Student: The site features a phenylalanine on a loop of the target, a DUF2188 domain-containing protein from Bacteroidota. The binder is an antibody Fv, with its heavy chain (HC) and light chain (LC) each numbered sequentially.

Target: MRRFHLTPVFQFWLLKEDGDKTSYKVFKTNKKIAIKKCAEELNLLGSGVSLIIHKRDGKFQEERTYPRKADPKSSPG

Starting design: VH: QVQLVQSGAEVKKPGESVKVSCKASGYTSPSDTIHWVRQAPGQGLEWMGWISIDYDIDQYNEKFKGRVTITADKSTSTAYMELSSLRSEDTAVYYCARSNYITSYWGQGTTVTVSS VL: DIQMTQSPSSLSASVGDRVTITCKASQNVDDEFAWYQQKPGKAPKLLISSATNLQSGVPSRFSGSGSGTDFTLTISSLQPEDFATYFCQQTKDSPVTFGQGTKVEIK

Co-folded model of the target and the binder:
């Protein structure tokens, strides 16, 4: 499964695929809006992809799968 | 160990430009940013803008509208700040500062003196 | 622009005193807030990030508190090496702004 990261760059948010040295997207927005824009971008890829969302301090926060139909139900309860 | 080394002191006349360099060495991260902050004699700190060396991302303080240019050269891990149309009130120490998620490291400062 | 207003502008205190410096932001900055120390002729040094996170190598007599608009730096027992000017900083919004500084003098 392709894996993407949403990481902070000072006040902005960077979307980048693992191992890709040339392609990235910057969101000059708050985190909530950046996550929404990531969902829009990743839902268009036509196959399941993973998004690792990072905290402001760069540490792991959560993982999501897109499109949402492909997302495993990791929190049943 | 992160280190930031800035270019040497400069004496300029009004109307000229100055370009200060800031070379980052030691361990670095692609998420690191270089900020430029100045301090006039006896005054507080004034943020000028920042740049990512690794990405095409920058942001400027609008106060310096049209007079400041911040650039970077990834191959040398060096950031630059150029201030044009210098005035006597631009006399200050200019600092570069490297910021990441949890820390902030500052260069030694570059004194720029603008006098006729 | 978010204005950062420090109080007091200066103070004199004795070694061993508890010193408190306040900083008020004109708008909510959450915890996107830091304290710096600057000694004459030196670059500023980061003391506290994220309002409360003491930086490595900073003595435990320094502490930060607050969130939103009201922030406090406390030095629990002032030492001679704490003679300096202290600045607050917000990084929530552009432009990044600093307080005007608080000069701490040792009696």

How do they meet?

Tutor: That phenylalanine, target F10, lies against HC H35 and W50 and LC T91 and V96. CDR-H2 covers target V9, F12, L14, Y24 and V26, while LC E32 forms a salt bridge with target R56. All structures here are modeled, and every binding outcome is a prediction from them, not a measurement.

Student: What do LC T91L and K92T do in CDR-L3?

Tutor: They are predicted to improve binding, so this candidate becomes the running best. LC L91 keeps the contact with target F10 and the backbone hydrogen bond to Q11, while position 92 still only grazes Q11. HC Y101 moves from target P8, D57 and G58 toward F10. A greasier neighbor may suit the phenyl ring, but neither change is isolated.

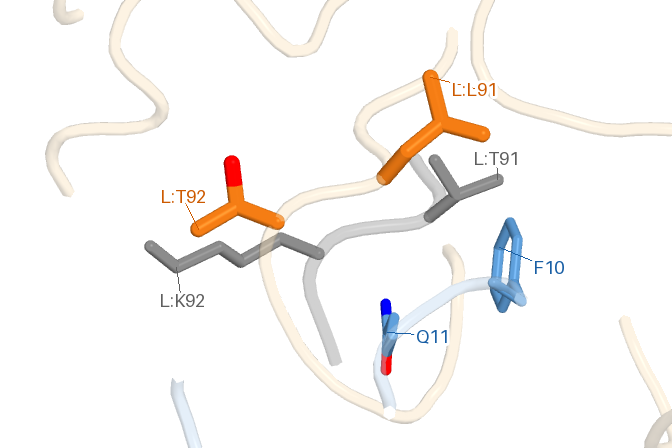
LC T91L and K92T beside target F10 and Q11, with old side chains gray, new ones orange and target residues blue. In every panel, a dashed line is a polar contact in that particular model; only those that persist from model to model count as bonds in the text.

Student: And HC W50Y, in CDR-H2?

Tutor: It is expected to hurt. The tryptophan spans target V9, F10 and F12, whereas the tyrosine keeps only F10. In these surroundings, the smaller ring seems to cover less of the hydrophobic patch.

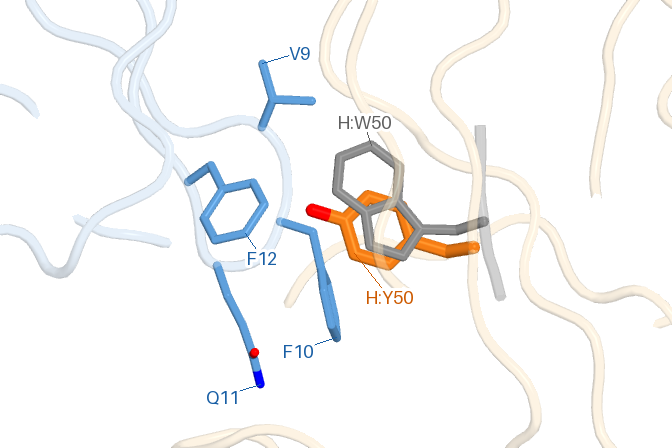
HC W50Y with target V9, F10, Q11 and F12.

Student: Suppose HC W50Y comes with HC S31M in CDR-H1.

Tutor: That candidate is inferior to the running best by the score. Methionine lies against target P8, D57 and G58, where serine hardly reaches P8. But HC Y50 again gives up V9 and F12, and the added contacts apparently do not compensate.

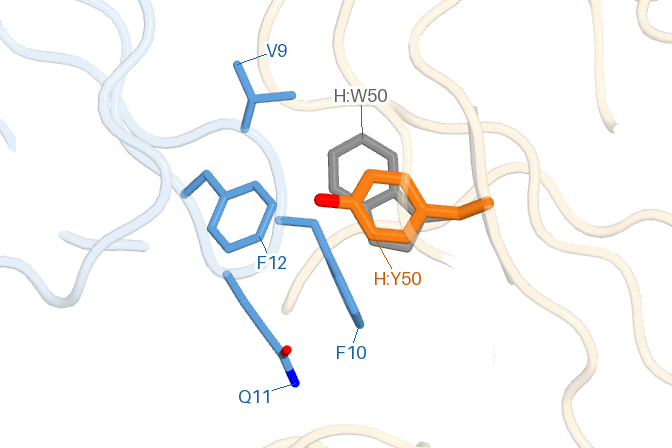
HC W50Y near target V9, F10, Q11 and F12.

Student: What about HC I102L in CDR-H3 with LC T92S?

Tutor: The pair is predicted to be deleterious. Leucine rests on target D57 as isoleucine does, and serine brushes Q11 as threonine does. The contacts leave this loss unexplained.

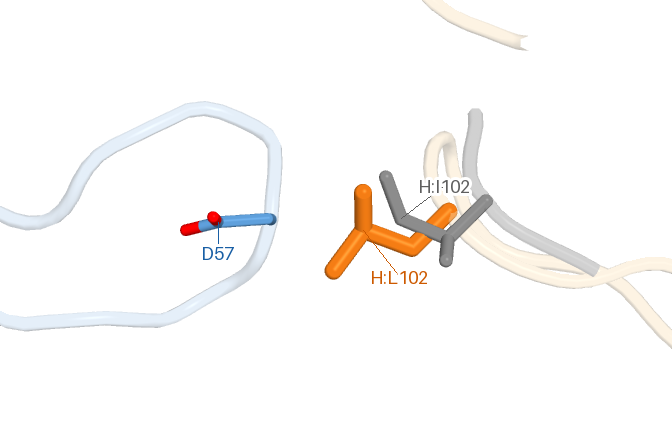
HC I102L beside target D57.

Student: How do HC S52M and D56E fare in CDR-H2?

Tutor: They are predicted to impair binding severely, and no reliable pose emerges. The original residues only skim target V9 and Y24, respectively. Both replacements are longer and might crowd the loop, but that is conjecture.

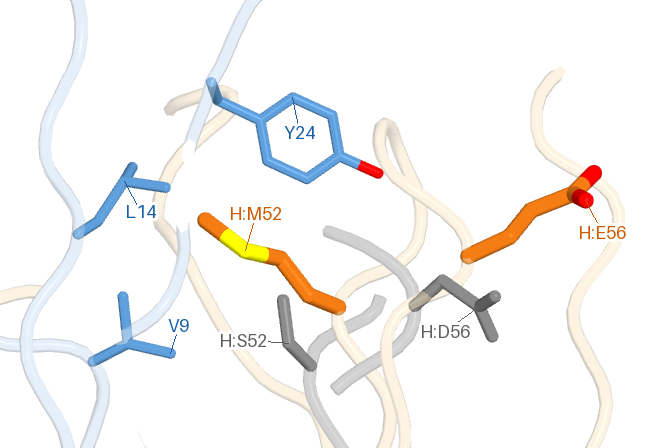
HC S52M and D56E with target V9, L14 and Y24.

Student: What happens with HC H35L, in CDR-H1?

Tutor: It is expected to hurt a great deal. Leucine touches target F10 just as histidine does, so the contacts do not account for the drop. Extra hydrophobicity beside F10 is evidently no guarantee of a gain.

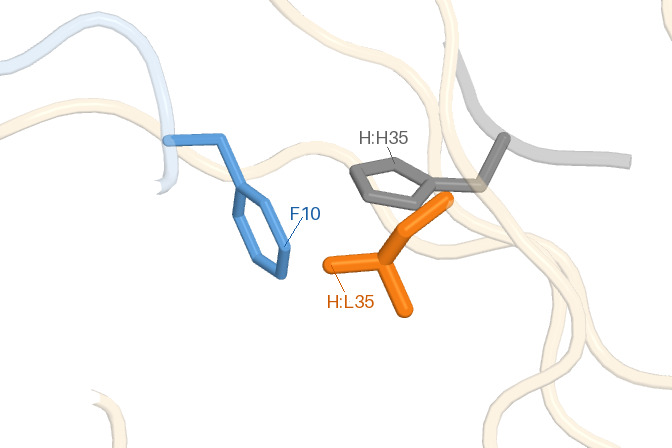
HC H35L beside target F10.

Student: And HC Y101R in CDR-H3?

Tutor: The prediction is that it impairs binding. Arginine retains the tyrosine's contacts with target F10 and R56, but brings a positive charge close to R56. Repulsion is a plausible cost.

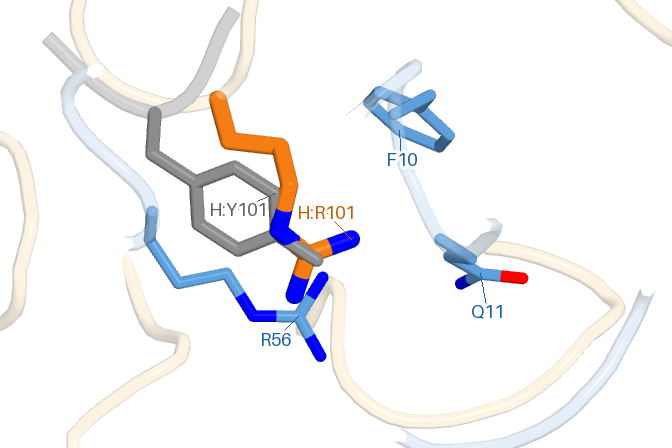
HC Y101R with target F10, Q11 and R56.

Student: Does the uncharged HC Y101N behave differently?

Tutor: It too is predicted to be deleterious. Asparagine only just reaches target P8 and R56, and the packing on F10 is gone. Together, these candidates suggest that the position benefits from a large side chain without positive charge.

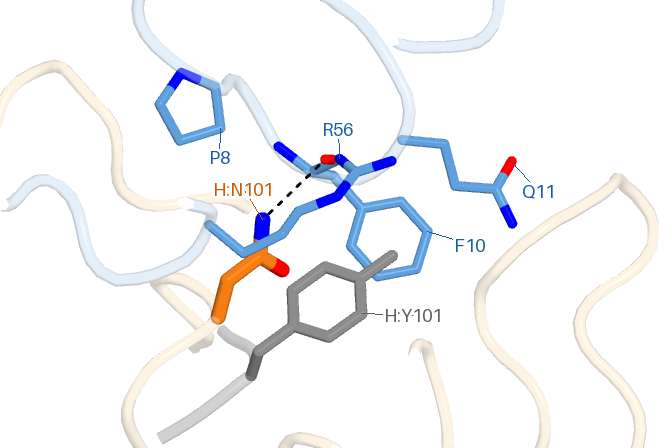
HC Y101N with target P8, F10, Q11 and R56.

Student: What of HC H35W with LC D93S in CDR-L3?

Tutor: This is predicted to be neutral, so the running best stands. Tryptophan takes over the contact with target F10, LC position 93 stays at the fringe of Q11, and LC T92 gains a backbone hydrogen bond to Q11. A larger ring seems tolerable here, though the changes could offset each other.

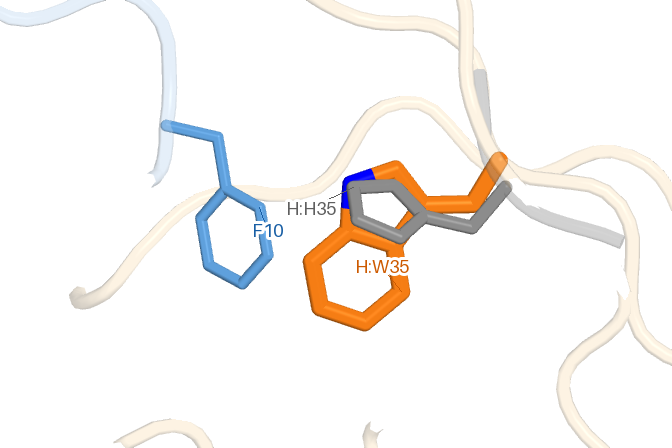
HC H35W beside target F10.

Student: How about HC T33S and H35F with LC L91I?

Tutor: By the score, they are inferior. HC S33 remains marginal to target V9 and F10, and HC F35 keeps the F10 contact. LC I91 holds the backbone bond to Q11 but trades F10 for R56. HC Y101 slides from target F10 and R56 to P8, D57 and G58, and HC I102 leaves D57. Thinner packing around F10 may be responsible.

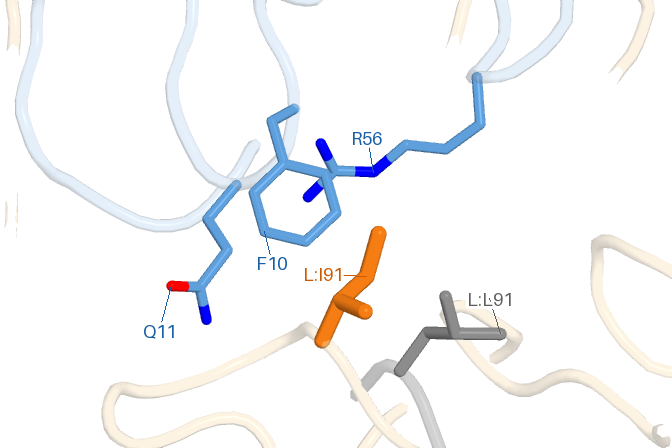
LC L91I with target F10, Q11 and R56.

Student: And HC Y55G with LC T92K and S94F?

Tutor: That combination is expected to hurt badly, and the model cannot place the antibody with confidence. Glycine removes the CDR-H2 ring that covers target L14 and Y24, while both LC positions, at the edge of Q11, grow bulkier. Either effect could matter.

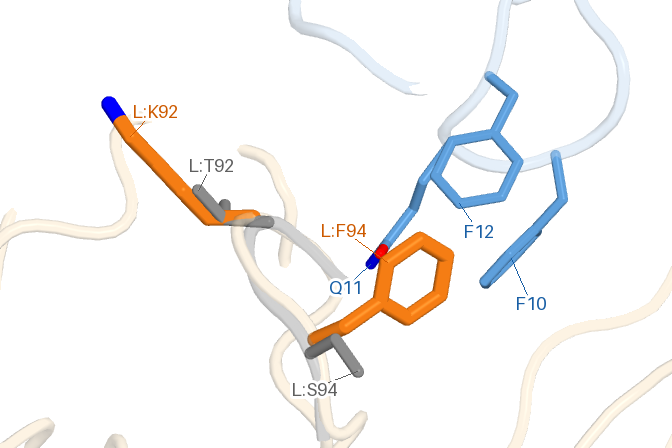
LC S94F and T92K, laid onto the running best's pose, with target F10, Q11 and F12.

Student: What comes of HC Y101A with LC E32G and D93I?

Tutor: They are predicted to impair binding. Alanine touches target D57 instead of F10 and R56. Glycine in CDR-L1 loses the salt bridge to R56, and LC I93 stays peripheral to Q11. Stripping these partners from R56 is a likely cost, though no change can be blamed individually.

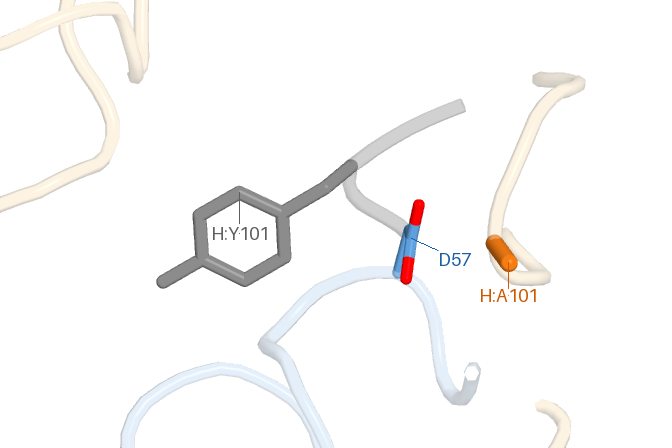
HC Y101A near target D57, with the old binder laid onto the new pose.

Student: Take HC I34M and I57Y with LC S94T.

Tutor: The candidate is far inferior by the score and has no dependable pose. In the running best, HC I57 nestles against target V9, F12 and V26, HC I34 makes no lasting target contact, and LC S94 grazes Q11. Tyrosine may be too large for the isoleucine's niche, but the other changes could contribute.

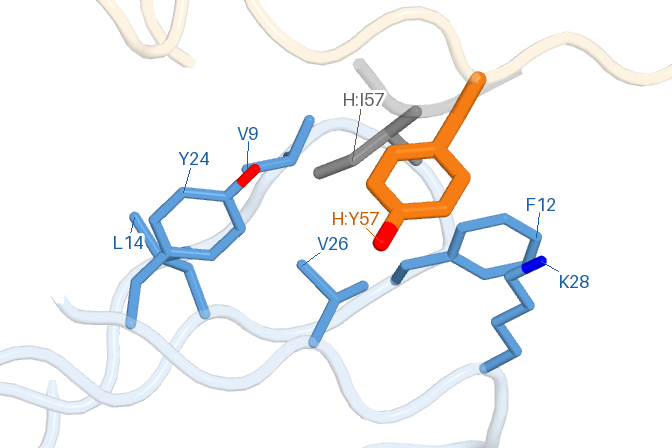
HC I57Y with target V9, F12, L14, Y24, V26 and K28.

Student: What about HC H35L, W50Y and I102Y together?

Tutor: They are predicted to be beneficial, and all carry forward into the new running best. HC L35 stays on target F10, HC Y50 lies along F10, Q11 and F12, and HC Y102 reaches R56 as well as D57. HC T33 and framework W47 now meet F10, and HC S52 meets F12. Meanwhile HC I57 leaves target V9, HC Q59 leaves F12, and HC Y101 leaves F10.

H35L and W50Y are each expected to hurt alone, so context matters. They may reshape the pocket around F10 jointly, or I102Y may supply the gain; no candidate separates these explanations.

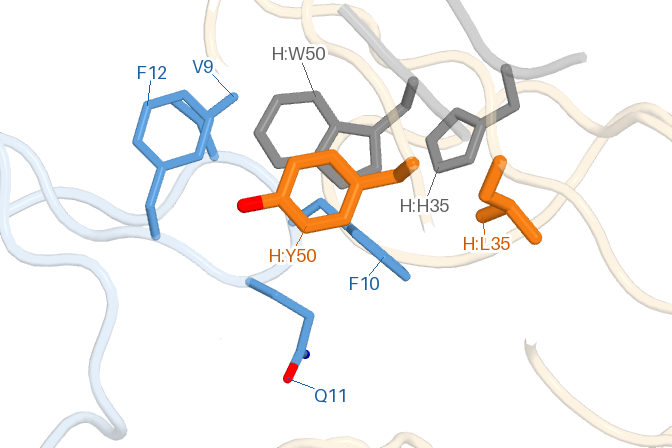
HC W50Y and H35L with target V9, F10, Q11 and F12.

Student: From there, what do HC Y50K and LC E32T and N53D do?

Tutor: They are predicted to be strongly deleterious, leaving no trustworthy pose. Lysine replaces the ring against target F10, Q11 and F12 with a charged chain, and threonine cannot form a salt bridge with R56. Both look costly. LC N53, in CDR-L2, only skirts target D57 and K59, so its role is unclear.

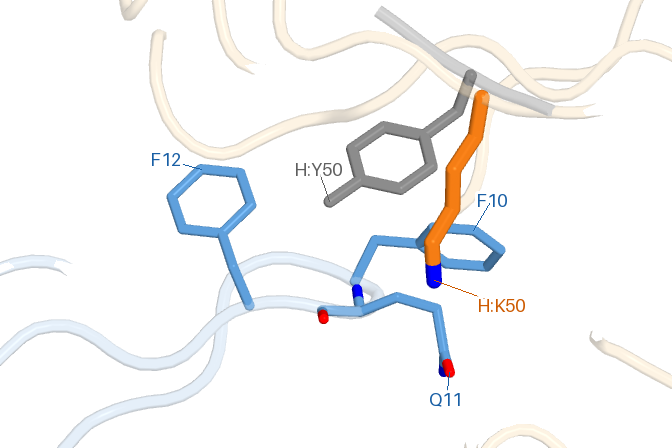
HC Y50K, laid onto the running best's pose, with target F10, Q11 and F12.

Student: And HC Y50W with LC E32N and T92K?

Tutor: A large impairment of binding is predicted. The pose shifts, with tryptophan on target V9, F10 and F12. LC N32 loses the salt bridge and scarcely touches R56, while LC position 92 drifts from the margins of N30 and R56 to that of Q11. HC Q59 regains target F12, but HC S52 and Y55 lose it, and HC T33 loses F10. Since tryptophan serves earlier designs well, the lost charge pair or a mismatch with the altered pocket may be the cause.

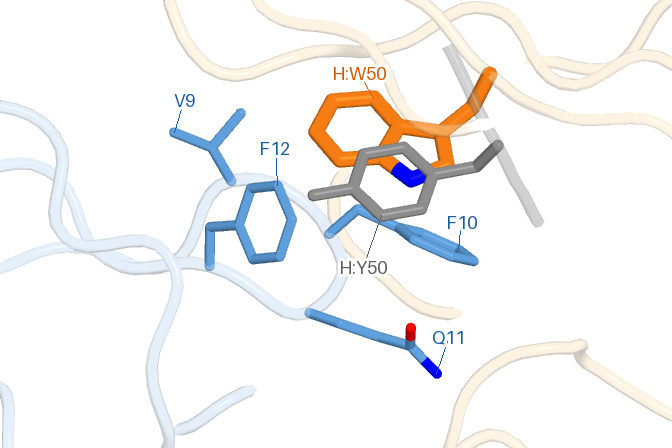
HC Y50W with target V9, F10, Q11 and F12.

Student: What does HC D54Y do in CDR-H2?

Tutor: It is expected to help, and it joins the running best. Neither aspartate nor tyrosine makes a persistent target contact, so the contacts offer no explanation. An indirect effect on the loop's shape or charge is possible.

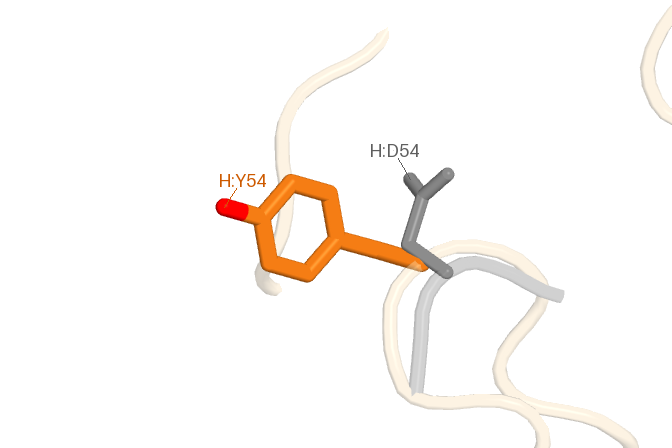
HC D54Y, with no target residue close enough to be drawn.

Student: Which design is best overall?

Tutor: That one, with HC H35L, W50Y, D54Y and I102Y and LC T91L and K92T. It is far superior to the start by the score, and its interface is predicted with confidence.

Final design: VH: QVQLVQSGAEVKKPGESVKVSCKASGYTSPSDTILWVRQAPGQGLEWMGYISIYYDIDQYNEKFKGRVTITADKSTSTAYMELSSLRSEDTAVYYCARSNYYTSYWGQGTTVTVSS VL: DIQMTQSPSSLSASVGDRVTITCKASQNVDDEFAWYQQKPGKAPKLLISSATNLQSGVPSRFSGSGSGTDFTLTISSLQPEDFATYFCQQLTDSPVTFGQGTKVEIK

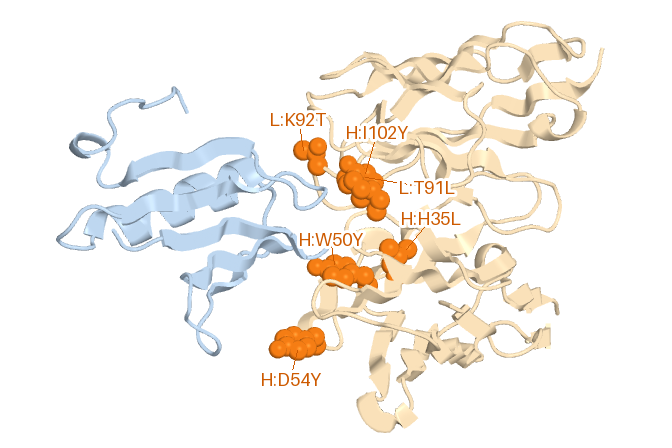
The final complex, with the target pale blue, the binder pale orange and side chains that differ from the start as orange spheres.

Student: So what does this target want from a binder?

Tutor: The predictions favor a close, largely hydrophobic pocket for target F10, formed by HC T33, L35, W47, Y50 and S99 with LC L91 and V96. HC positions 35 and 50 are best judged together with their surroundings, with an aromatic ring kept at 50. The neighboring patch of target V9, F12, L14, Y24 and V26 suits an aromatic at HC 55 and a branched aliphatic at HC 57.

Around target R56 and D57, they favor tyrosines at HC 101 and 102 and an acidic side chain at LC 32. Hydrogen bonds complete the modeled rim: LC L91 and S94 with target Q11, LC D93 with N30, LC S50 with D57, and HC D58 with K28. Tyrosine is also preferred at HC 54, for reasons unknown.

They disfavor a small or positive residue at HC 101. More tentatively, because these changes come only in groups, they argue against removing the salt bridge to target R56, losing the rings at HC 50 or 55, and adding bulk at HC 52, 56 or 57.